The target was M911_01360, a YcgL domain-containing protein from Gammaproteobacteria, and the sequence used may represent a single domain of it.

Target sequence: MQCYVYRSSRRQDTYVYLPAKDDFSNIPQALLNVFGTPEFALEFVLSPDRRLAREDPSQVLANLKNQGFHLQMPPENDRPA

The binder was an antibody Fv, with heavy and light chains each numbered sequentially rather than by an antibody scheme.

Starting design: VH: EVQLVESGGGLVQPGGSLRLSCAASGFTITNALMHWVRQAPGKGLEWVGLIYPSSGLTIYDPKFQDRATISADNSKNTAYLQMNSLRAEDTAVYYCARWVKRRLAYWGQGTLVTVSS VL: DIQMTQSPSSLSASVGDRVTITCRASRDIKKELNWYQQKPGKAPKVLIYYAFKLQEGVPSRFSGSGSGTDYTLTISSLQPEDFATYYCLQIWGNSLTFGQGTKVEIK

Folding the sequences together gives this model.
């Protein structure tokens, strides 16, 4: 599956994955406002075997199919105390 | 196969607090958008807010921002709504719902909260 | 904030009647509007999303139309099981806003 990745303009290490380029229509506008202006970062072919740094490729595929996006955000423990 | 079951409702005194649970089955809530919606008896539906459990990101309707806390426990596949400083107008059935592509596609059957002296 | 004004608040109709329910948004919502049906004692269920798309399993007598600020739910031939309250929901704003509801009573 072709996958399109966008970086958040407002949050570090925050990305959204889409199944179609520039199609943000399945993301609630409230969430897009938190994310800020999406900045295109890269595209690639996603498969269940594809290694991703912080994400499970099978979960990303399922989210792209079932809800039309996948949001990657830093774990809570990465926030300053 | 997807099911949402709310619990934790009941009678609460004004000024009190309550924590509602939404237990999910048939899917994993971690990367889902989980919403809370309420309905006062004989009245309309009212959106409270949402959570993205993977990060803990929450978004609230401003009406509830100061008194509601939505949280999740991914190991229990459960979302929560904490309401504080409860008033009579907070008497309602509280639903959780799962977002899928432009809509609230799955709903629980709700849990009743009654705020009464 | 986007306000939703739904009308009428209630109506009575006979089986077989054509019923229309309208929602007006306080600003353009780009067709990001759902219609929900709620029967007494039950959770709402989605009928229509993106103003006109029919949810799987919903009878074809239900249809939606509209754009900009004005949206319509139509039941082409009312059936006894369509006794319910209907809500629109806008999903374009920073918060989600339901209309006040339309109670449909079968004569």
């Amino acid at each position: 599956m072709q996958c399109y990745v966008y970086r958040s303009s407002r949050r570090q290490d925050t990305y959204v994955y889409l199944p179609a380029k520039d199609d943000f229509s399945n993301i609630p506008q409230a969430l897009l406002n938190v994310f800020g202006t999406p900045e295109f970062a890269l595209e690639f072919v996603l498969s269940p075997d594809r290694r991703l740094a912080r994400e499970d490729p099978s979960q990303v595929l399922a989210n792209l199919k079932n809800q039309g996006f996948h949001l990657q955000m830093p774990p809570e423990n990465d926030r300053p105390a | 196969e997807v099911q949402l079951v709310e619990s934790g409702g009941g009678l609460v005194q004004p000024g009190g607090s309550l924590r509602l649970s939404c237990a999910a089955s048939g899917f994993t809530i971690t990367n889902a958008l989980m919403h809370w919606v309420r309905q006062a008896p004989g009245k309309g539906l009212e959106w409270v807010g949402l959570i993205y459990p993977s990060s803990g990101l929450t978004i609230y309707d401003p009406k509830f921002q100061d008194r509601a806390t939505i949280s999740a426990d991914n190991s229990k596949n459960t979302a929560y709504l904490q309401m504080n400083s409860l008033r009579a107008e907070d008497t309602a059935v509280y639903y959780c719902a799962r977002w899928v592509k432009r809509r609230l596609a799955y709903w629980g059957q709700g849990t009743l909260v009654t705020v009464s002296s | 904030d986007i306000q939703m004004t739904q009308s009428p608040s209630s109506l009575s109709a006979s089986v077989g009647d054509r019923v229309t329910i309208t929602c007006r948004a306080s600003r353009d919502i780009k067709k990001e509007l759902n219609w929900y049906q709620q029967k007494p004692g039950k959770a709402p269920k989605v009928l229509i999303y993106y103003a006109f798309k029919l949810q799987e399993g919903v009878p074809s007598r239900f249809s939606g139309s509209g754009s900009g600020t004005d949206y319509t739910l139509t039941i082409s031939s009312l059936q006894p099981e369509d006794f319910a309250t209907y809500y629109c929901l806008q999903i374009w704003g920073n918060s989600l806003t339901f209309g006040q509801g339309t109670k449909v009573e079968i004569k």

The site combined a loop from Ser25 to Pro28, a helix carrying Ala30, Leu31 and Val34, and a stretch from Lys65 through a short strand to Met73. Below, residues marked heavy or light belong to the antibody, and all others to the target.

All structures and binding outcomes here were computed, and none was tested experimentally. The starting design served as the first lead.

## Round 1: heavy W99N

Heavy Trp99, in CDR-H3, lay against Pro28 and hydrogen-bonded to the Asn26 backbone. Replacing it with asparagine was predicted to impair binding severely, and no reliable pose emerged. Asparagine can donate a hydrogen bond too, but it probably lacked the reach and the broad face that tryptophan offered the proline ring.

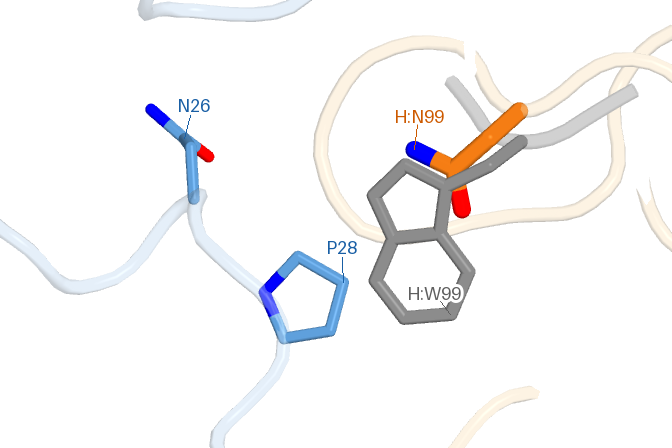
Heavy W99N near Asn26 and Pro28, with the old side chain in gray, the new one in orange and target residues in blue. In every panel, a dashed line is a polar contact in that particular model; some don't hold up in repeat predictions, and the text doesn't count them.

## Round 2: heavy L33F and K101Q

Heavy Leu33, in CDR-H1, nestled against Pro28, Leu31 and Phe69. Heavy Lys101, in CDR-H3, touched Asn26, Asn66 and Gln67 and hydrogen-bonded to the Lys65 backbone. The double mutant was a far poorer predicted binder, with no dependable placement on the target. Phenylalanine may have crowded the hydrophobic patch, or the lysine's charge may have been missed, but the two effects could not be separated.

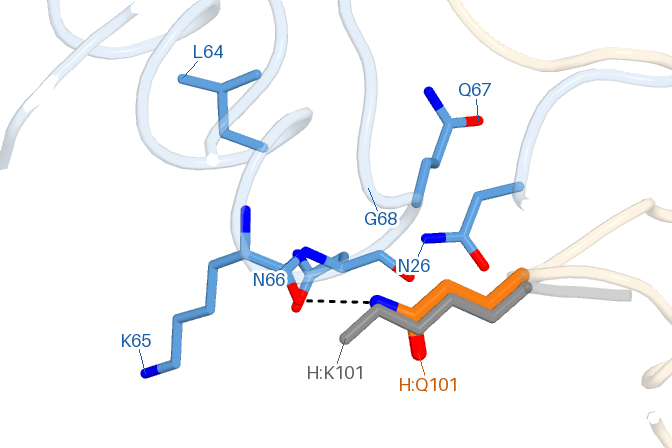
Heavy K101Q beside Asn26 and the stretch from Leu64 to Gly68.

## Round 3: heavy R102N

Next along CDR-H3, heavy Arg102 rested on Ser25 and hydrogen-bonded to it. With asparagine there, the design was expected to be a weaker binder. The new residue only grazed Ser25 and Asn26, and a backbone hydrogen bond gained between heavy Lys101 and Gln67 did not compensate. The shorter, neutral side chain apparently could not hold this loop.

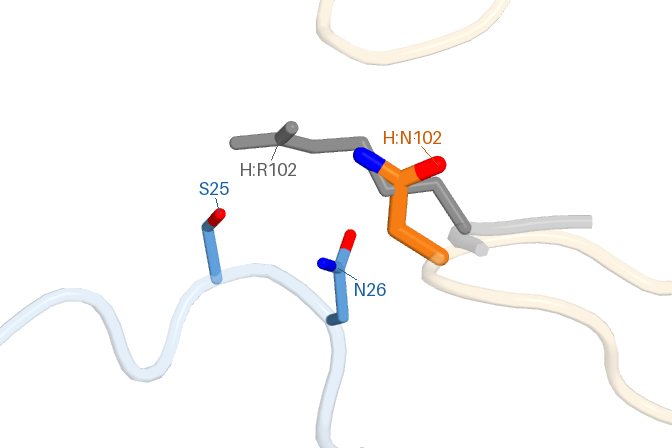
Heavy R102N with Ser25 and Asn26.

## Round 4: heavy R102E

This mutation swapped the same arginine, Ser25's partner, for glutamate. It was predicted to destabilize the complex greatly, leaving no trustworthy pose. Since reversing the charge cost more than removing it had, this part of the target seemed to disfavor an acidic neighbor.

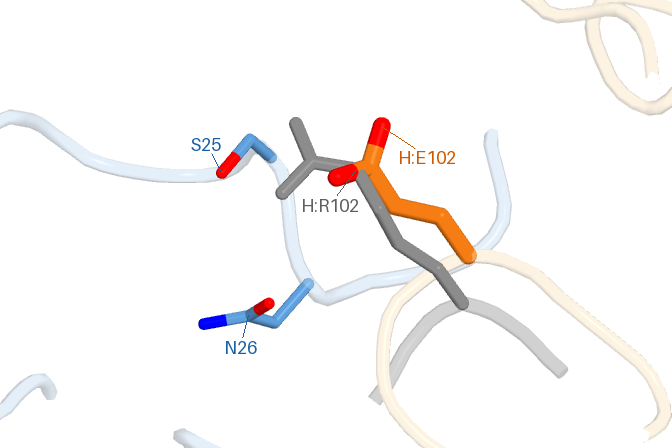
Heavy R102E next to Ser25 and Asn26.

## Round 5: heavy K101Y

Tyrosine replaced heavy Lys101, which had touched Asn26, Asn66, Gln67 and the Lys65 backbone. Predicted binding fell sharply. Yet tyrosine kept all those partners, added Gly68 and hydrogen-bonded to the Leu64 backbone, so the contacts did not explain the loss. One possibility was that the end of this helix, where backbone carbonyls point outward, preferred a positive charge.

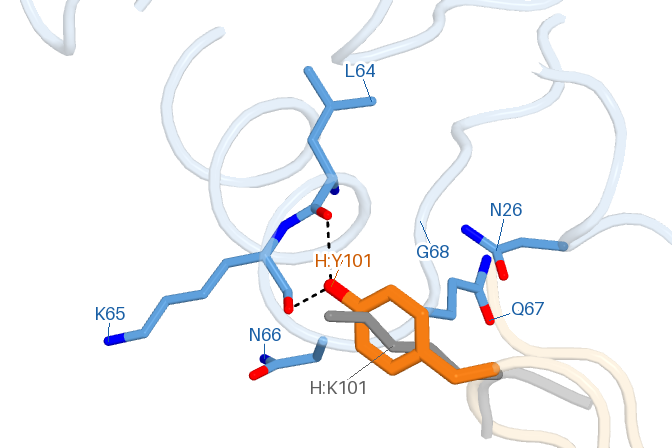
Heavy K101Y among Asn26 and residues Leu64 to Gly68.

## Round 6: heavy Y52K and I59Y

Both mutations fell in CDR-H2. Heavy Tyr52 leaned on Leu71 and hydrogen-bonded to its backbone, while heavy Ile59 met Ala30, Leu31 and Val34. Together the changes were predicted to impair binding badly, and the antibody found no convincing pose. A charge beside Leu71 or a bulky ring against the helix could each have been responsible.

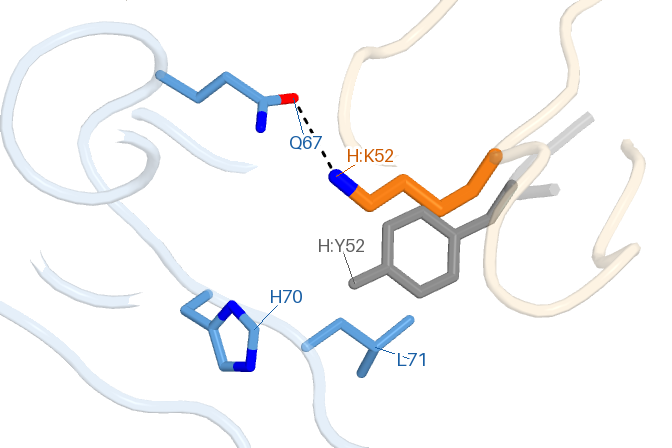
Heavy Y52K near Gln67, His70 and Leu71.

## Round 7: heavy S55W

Heavy Ser55, a small CDR-H2 residue touching Met73, became tryptophan. The result was expected to be a much weaker binder.

The indole reached Arg11, Thr14, Leu31, Val34, Phe35, Leu71 and Met73, and heavy Lys101 and light Asn94 gained contacts too. However, heavy Tyr52 lost its hydrogen bond to Leu71, and heavy Leu57 lost Met73. The large ring probably made room for itself at its neighbors' expense.

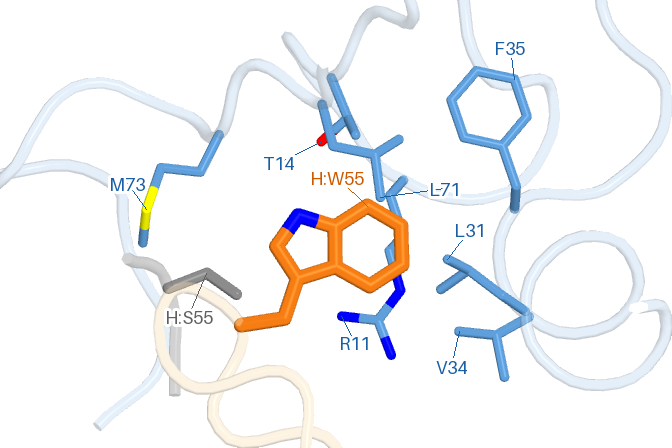
Heavy S55W surrounded by Arg11, Thr14, Leu31, Val34, Phe35, Leu71 and Met73.

## Round 8: heavy L57S

Heavy Leu57 bridged Val34 and Met73 from CDR-H2. Shrinking it to serine was predicted to destabilize the complex markedly, and no pose could be assigned with confidence. A small polar side chain would likely have left both hydrophobic residues poorly covered.

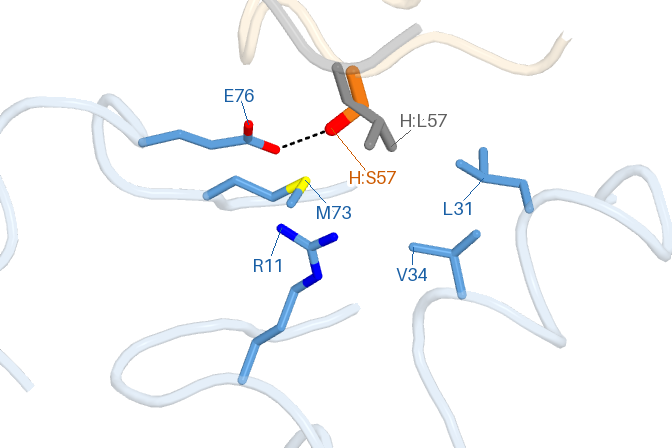
Heavy L57S with Arg11, Leu31, Val34, Met73 and Glu76.

## Round 9: light G93F

Light Gly93, in CDR-L3, only brushed Gln29 and Ala30. Putting phenylalanine there left predicted binding about the same, and the lead stayed in place. The new residue hardly met Gln29, although light Asn94 picked up Ala30. The ring seemed to have room at this edge but little to grip.

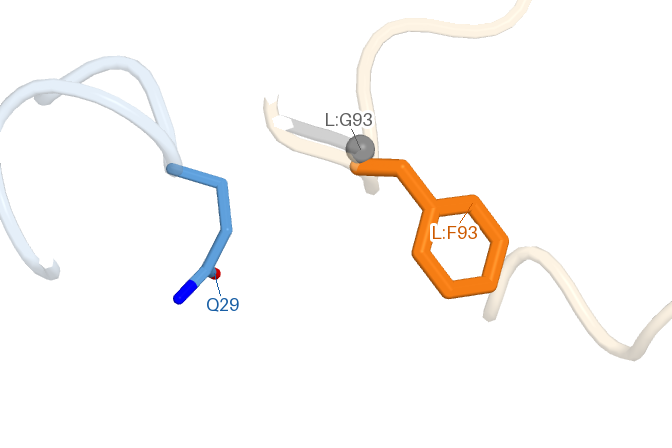
Light G93F beside Gln29.

## Round 10: heavy N31E and Y52F

Heavy Asn31, in CDR-H1, touched His70 and hydrogen-bonded to Gln67 through its own backbone. Heavy Tyr52 held Leu71 by packing and a hydrogen bond. Changing them to glutamate and phenylalanine gave a poorer predicted binder.

The pose shifted. Heavy Glu31 kept the Gln67 bond but now lay on Ala62, heavy Phe52 met Phe69 and Leu71, and heavy Thr30 bonded to Gln59. Meanwhile heavy Leu33 lost Leu31, heavy Leu57 lost Val34, and heavy Arg102 lost its bond to Ser25. Those losses plausibly outweighed the gains, though this round could not pin the shift on either mutation.

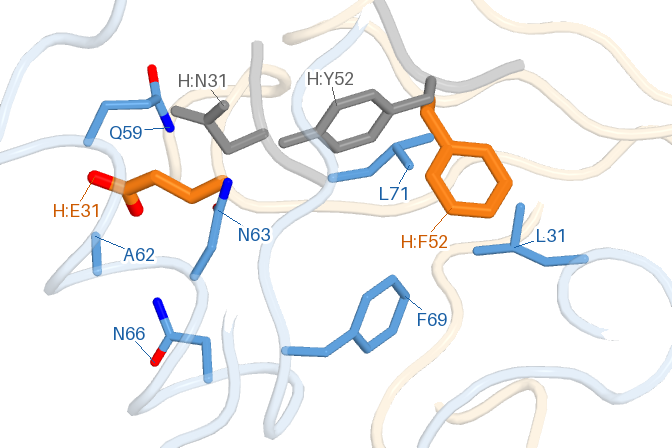
Heavy N31E and Y52F, with the old binder laid onto the new pose, near Leu31, Gln59, Ala62, Phe69 and Leu71.

## Round 11: heavy Y52L

Here leucine took the place of heavy Tyr52, the partner of Leu71. This was predicted to impair binding drastically, with no credible pose remaining. Hydrophobicity alone seemed insufficient, perhaps because a branched side chain could not cover the strand as a flat ring did.

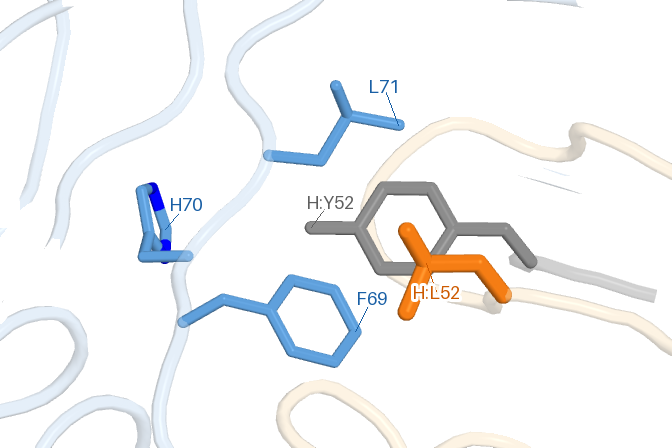
Heavy Y52L near Phe69, His70 and Leu71.

## Round 12: light I91S

Light Ile91, in CDR-L3, had only marginal contact with Gln29. Changing it to serine was predicted to improve binding, and this design became the current lead. Serine was just as marginal at Gln29, but heavy Val100 now touched Gln67. The benefit was probably indirect, with the smaller residue perhaps letting the neighboring CDR-H3 settle differently.

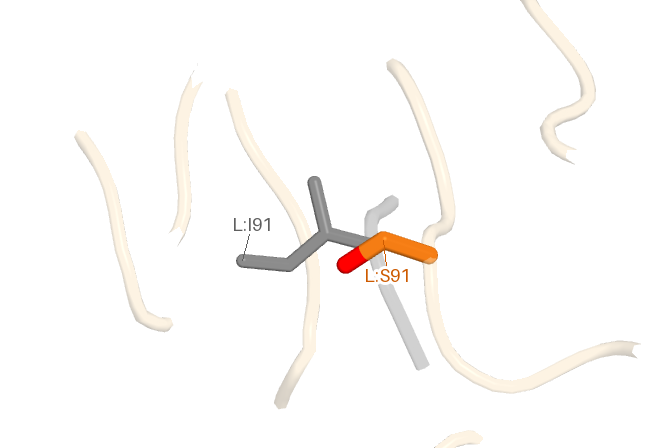
Light I91S, with no target residue close enough to be drawn.

## Round 13: heavy R102K

On the lead carrying light I91S, lysine replaced heavy Arg102, which touched and hydrogen-bonded to Ser25. Conservative as it was, the swap produced a far poorer predicted binder. Lysine still lay on Ser25 and bonded to its backbone, but heavy Val100 lost Gln67 and heavy Lys101 lost its bond to Lys65. In this setting, keeping the charge was apparently not enough to keep CDR-H3 seated.

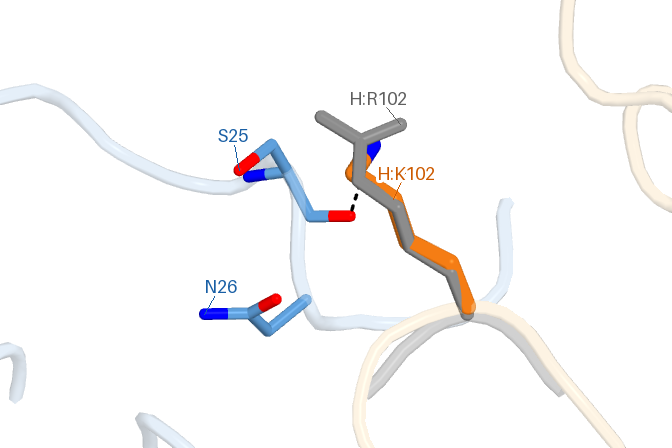
Heavy R102K alongside Ser25 and Asn26.

## Round 14: heavy Y52K

Heavy Tyr52, with its hold on Leu71, was changed to lysine, this time alone. The complex was predicted to be strongly destabilized, and no reliable pose was found. A flexible, charged side chain likely suited this hydrophobic surface poorly. That could have sufficed to explain round 6, leaving the effect of heavy I59Y unknown.

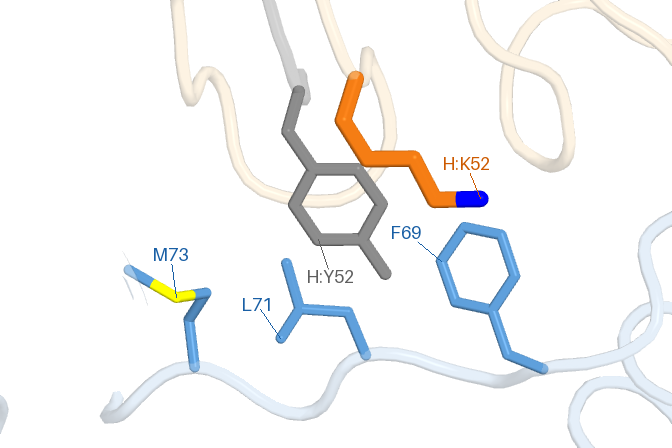
Heavy Y52K with Phe69, Leu71 and Met73.

## Round 15: heavy Y52F

This mutation removed just the hydroxyl of heavy Tyr52, the residue that lay on Leu71 and bonded to its backbone. The design was expected to be a stronger binder and became the current lead, keeping light I91S.

Phenylalanine gave up the hydrogen bond but touched both Leu71 and Met73. Given the leucine and lysine results, the aromatic ring appeared to be what mattered. This also cast suspicion on heavy N31E in round 10, although that design had lacked light I91S.

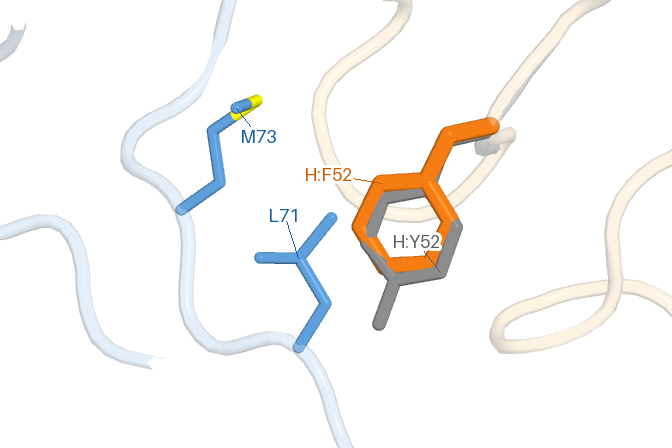
Heavy Y52F against Leu71 and Met73.

## Round 16: heavy R102K and light E32R

Heavy Arg102, still on Ser25, again became lysine, while light Glu32, a CDR-L1 residue with no steady target contact, became arginine. The pair was predicted to stabilize the complex, and both mutations joined the current lead.

Heavy Lys102 touched and hydrogen-bonded to both Ser25 and Asn26, and light Arg32 reached Ser25. Backbone-to-backbone hydrogen bonds formed from heavy Lys101 to Gln67, light Ser91 to Gln29 and light Gly93 to Ala30, while heavy Asn31 lost a bond to Asn63 and heavy Lys101 lost its bond to Lys65. Extra positive charge near Ser25 may have helped. The contrast with round 13 could have reflected light E32R, heavy Y52F or both.

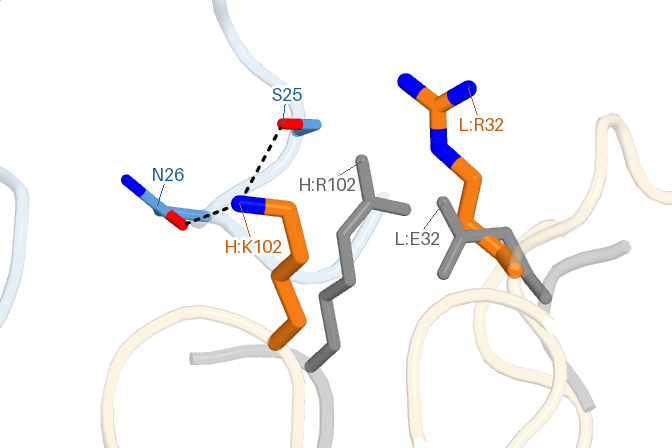
Heavy R102K and light E32R near Ser25 and Asn26.

## Round 17: heavy K102R

Heavy Lys102, now engaging Ser25 and Asn26, was returned to arginine. Predicted binding was essentially unchanged, so the current lead kept lysine.

Arginine held both partners and added a salt bridge to Asp23, while heavy Lys101 regained its Lys65 bond and touched Gly68. With either basic residue serving here, light E32R looked like the main source of the previous gain. Asp23 also offered a possible reason why glutamate had fared so poorly in round 4.

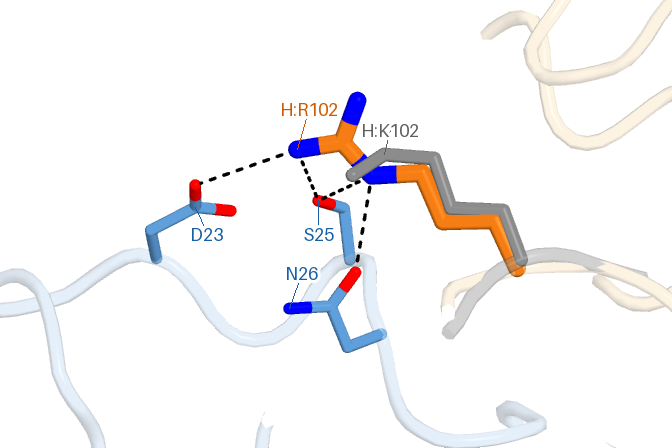
Heavy K102R with Asp23, Ser25 and Asn26.

## Round 18: light N94S

Light Asn94, in CDR-L3, hydrogen-bonded to Asn33. Serine in its place made a comparable predicted binder, and the current lead was retained. The shorter side chain only skimmed Ala30 and Asn33, suggesting that this peripheral hydrogen bond had contributed little.

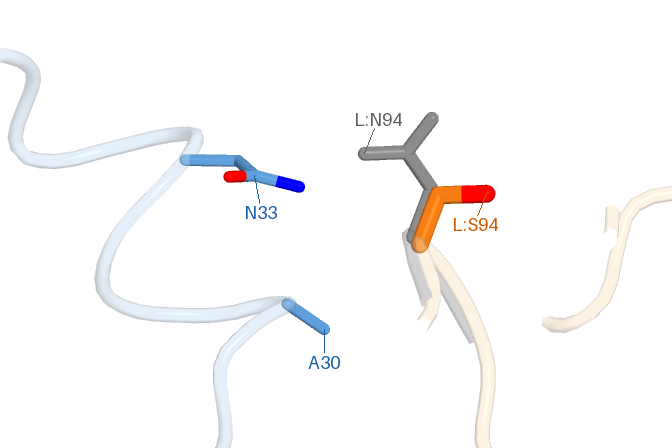
Light N94S near Ala30 and Asn33.

## What the predictions favored

The best design was the lead from round 16, carrying heavy Y52F and R102K with light E32R and I91S. It was a far better predicted binder than the start, and its interface was modelled with confidence.

Final design: VH: EVQLVESGGGLVQPGGSLRLSCAASGFTITNALMHWVRQAPGKGLEWVGLIFPSSGLTIYDPKFQDRATISADNSKNTAYLQMNSLRAEDTAVYYCARWVKKRLAYWGQGTLVTVSS VL: DIQMTQSPSSLSASVGDRVTITCRASRDIKKRLNWYQQKPGKAPKVLIYYAFKLQEGVPSRFSGSGSGTDYTLTISSLQPEDFATYYCLQSWGNSLTFGQGTKVEIK

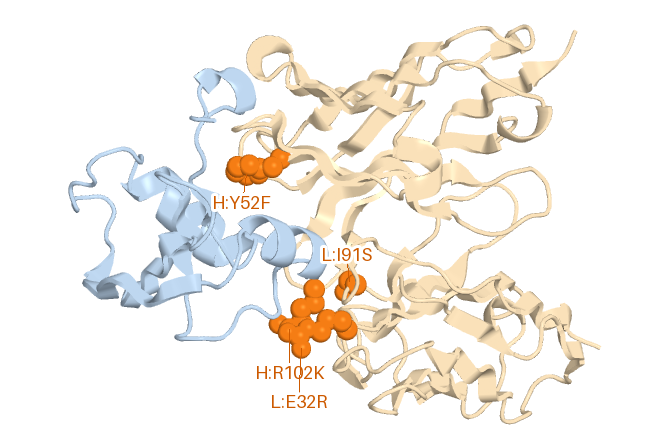
The final complex, with the target in pale blue, the binder in pale orange and the side chains that differ from the start as orange spheres.

The predictions favored a closely fitted hydrophobic center supplied by the heavy chain. That meant tryptophan at heavy 99 over Pro28, phenylalanine at heavy 52 over Leu71 and Met73, and leucine at heavy 57 between Val34 and Met73. Heavy Leu33 and Ile59 completed the patch around Leu31, though neither was varied alone.

Around that center, the models preferred long, positively charged side chains: lysine at heavy 101 near Gln67, and arginine at light 32 with a basic residue at heavy 102 facing the Ser25 loop. Lysine served at heavy 102 only in the later background, whereas arginine served throughout. In CDR-L3, serine was favored over isoleucine at light 91, while light 93 and 94 tolerated the substitutions tried.

The changes to avoid, by these predictions, were small polar residues at heavy 57 or 99, loss of the ring at heavy 52, great bulk at heavy 55, and loss of positive charge at heavy 101 or 102, even when the replacement touched more of the target.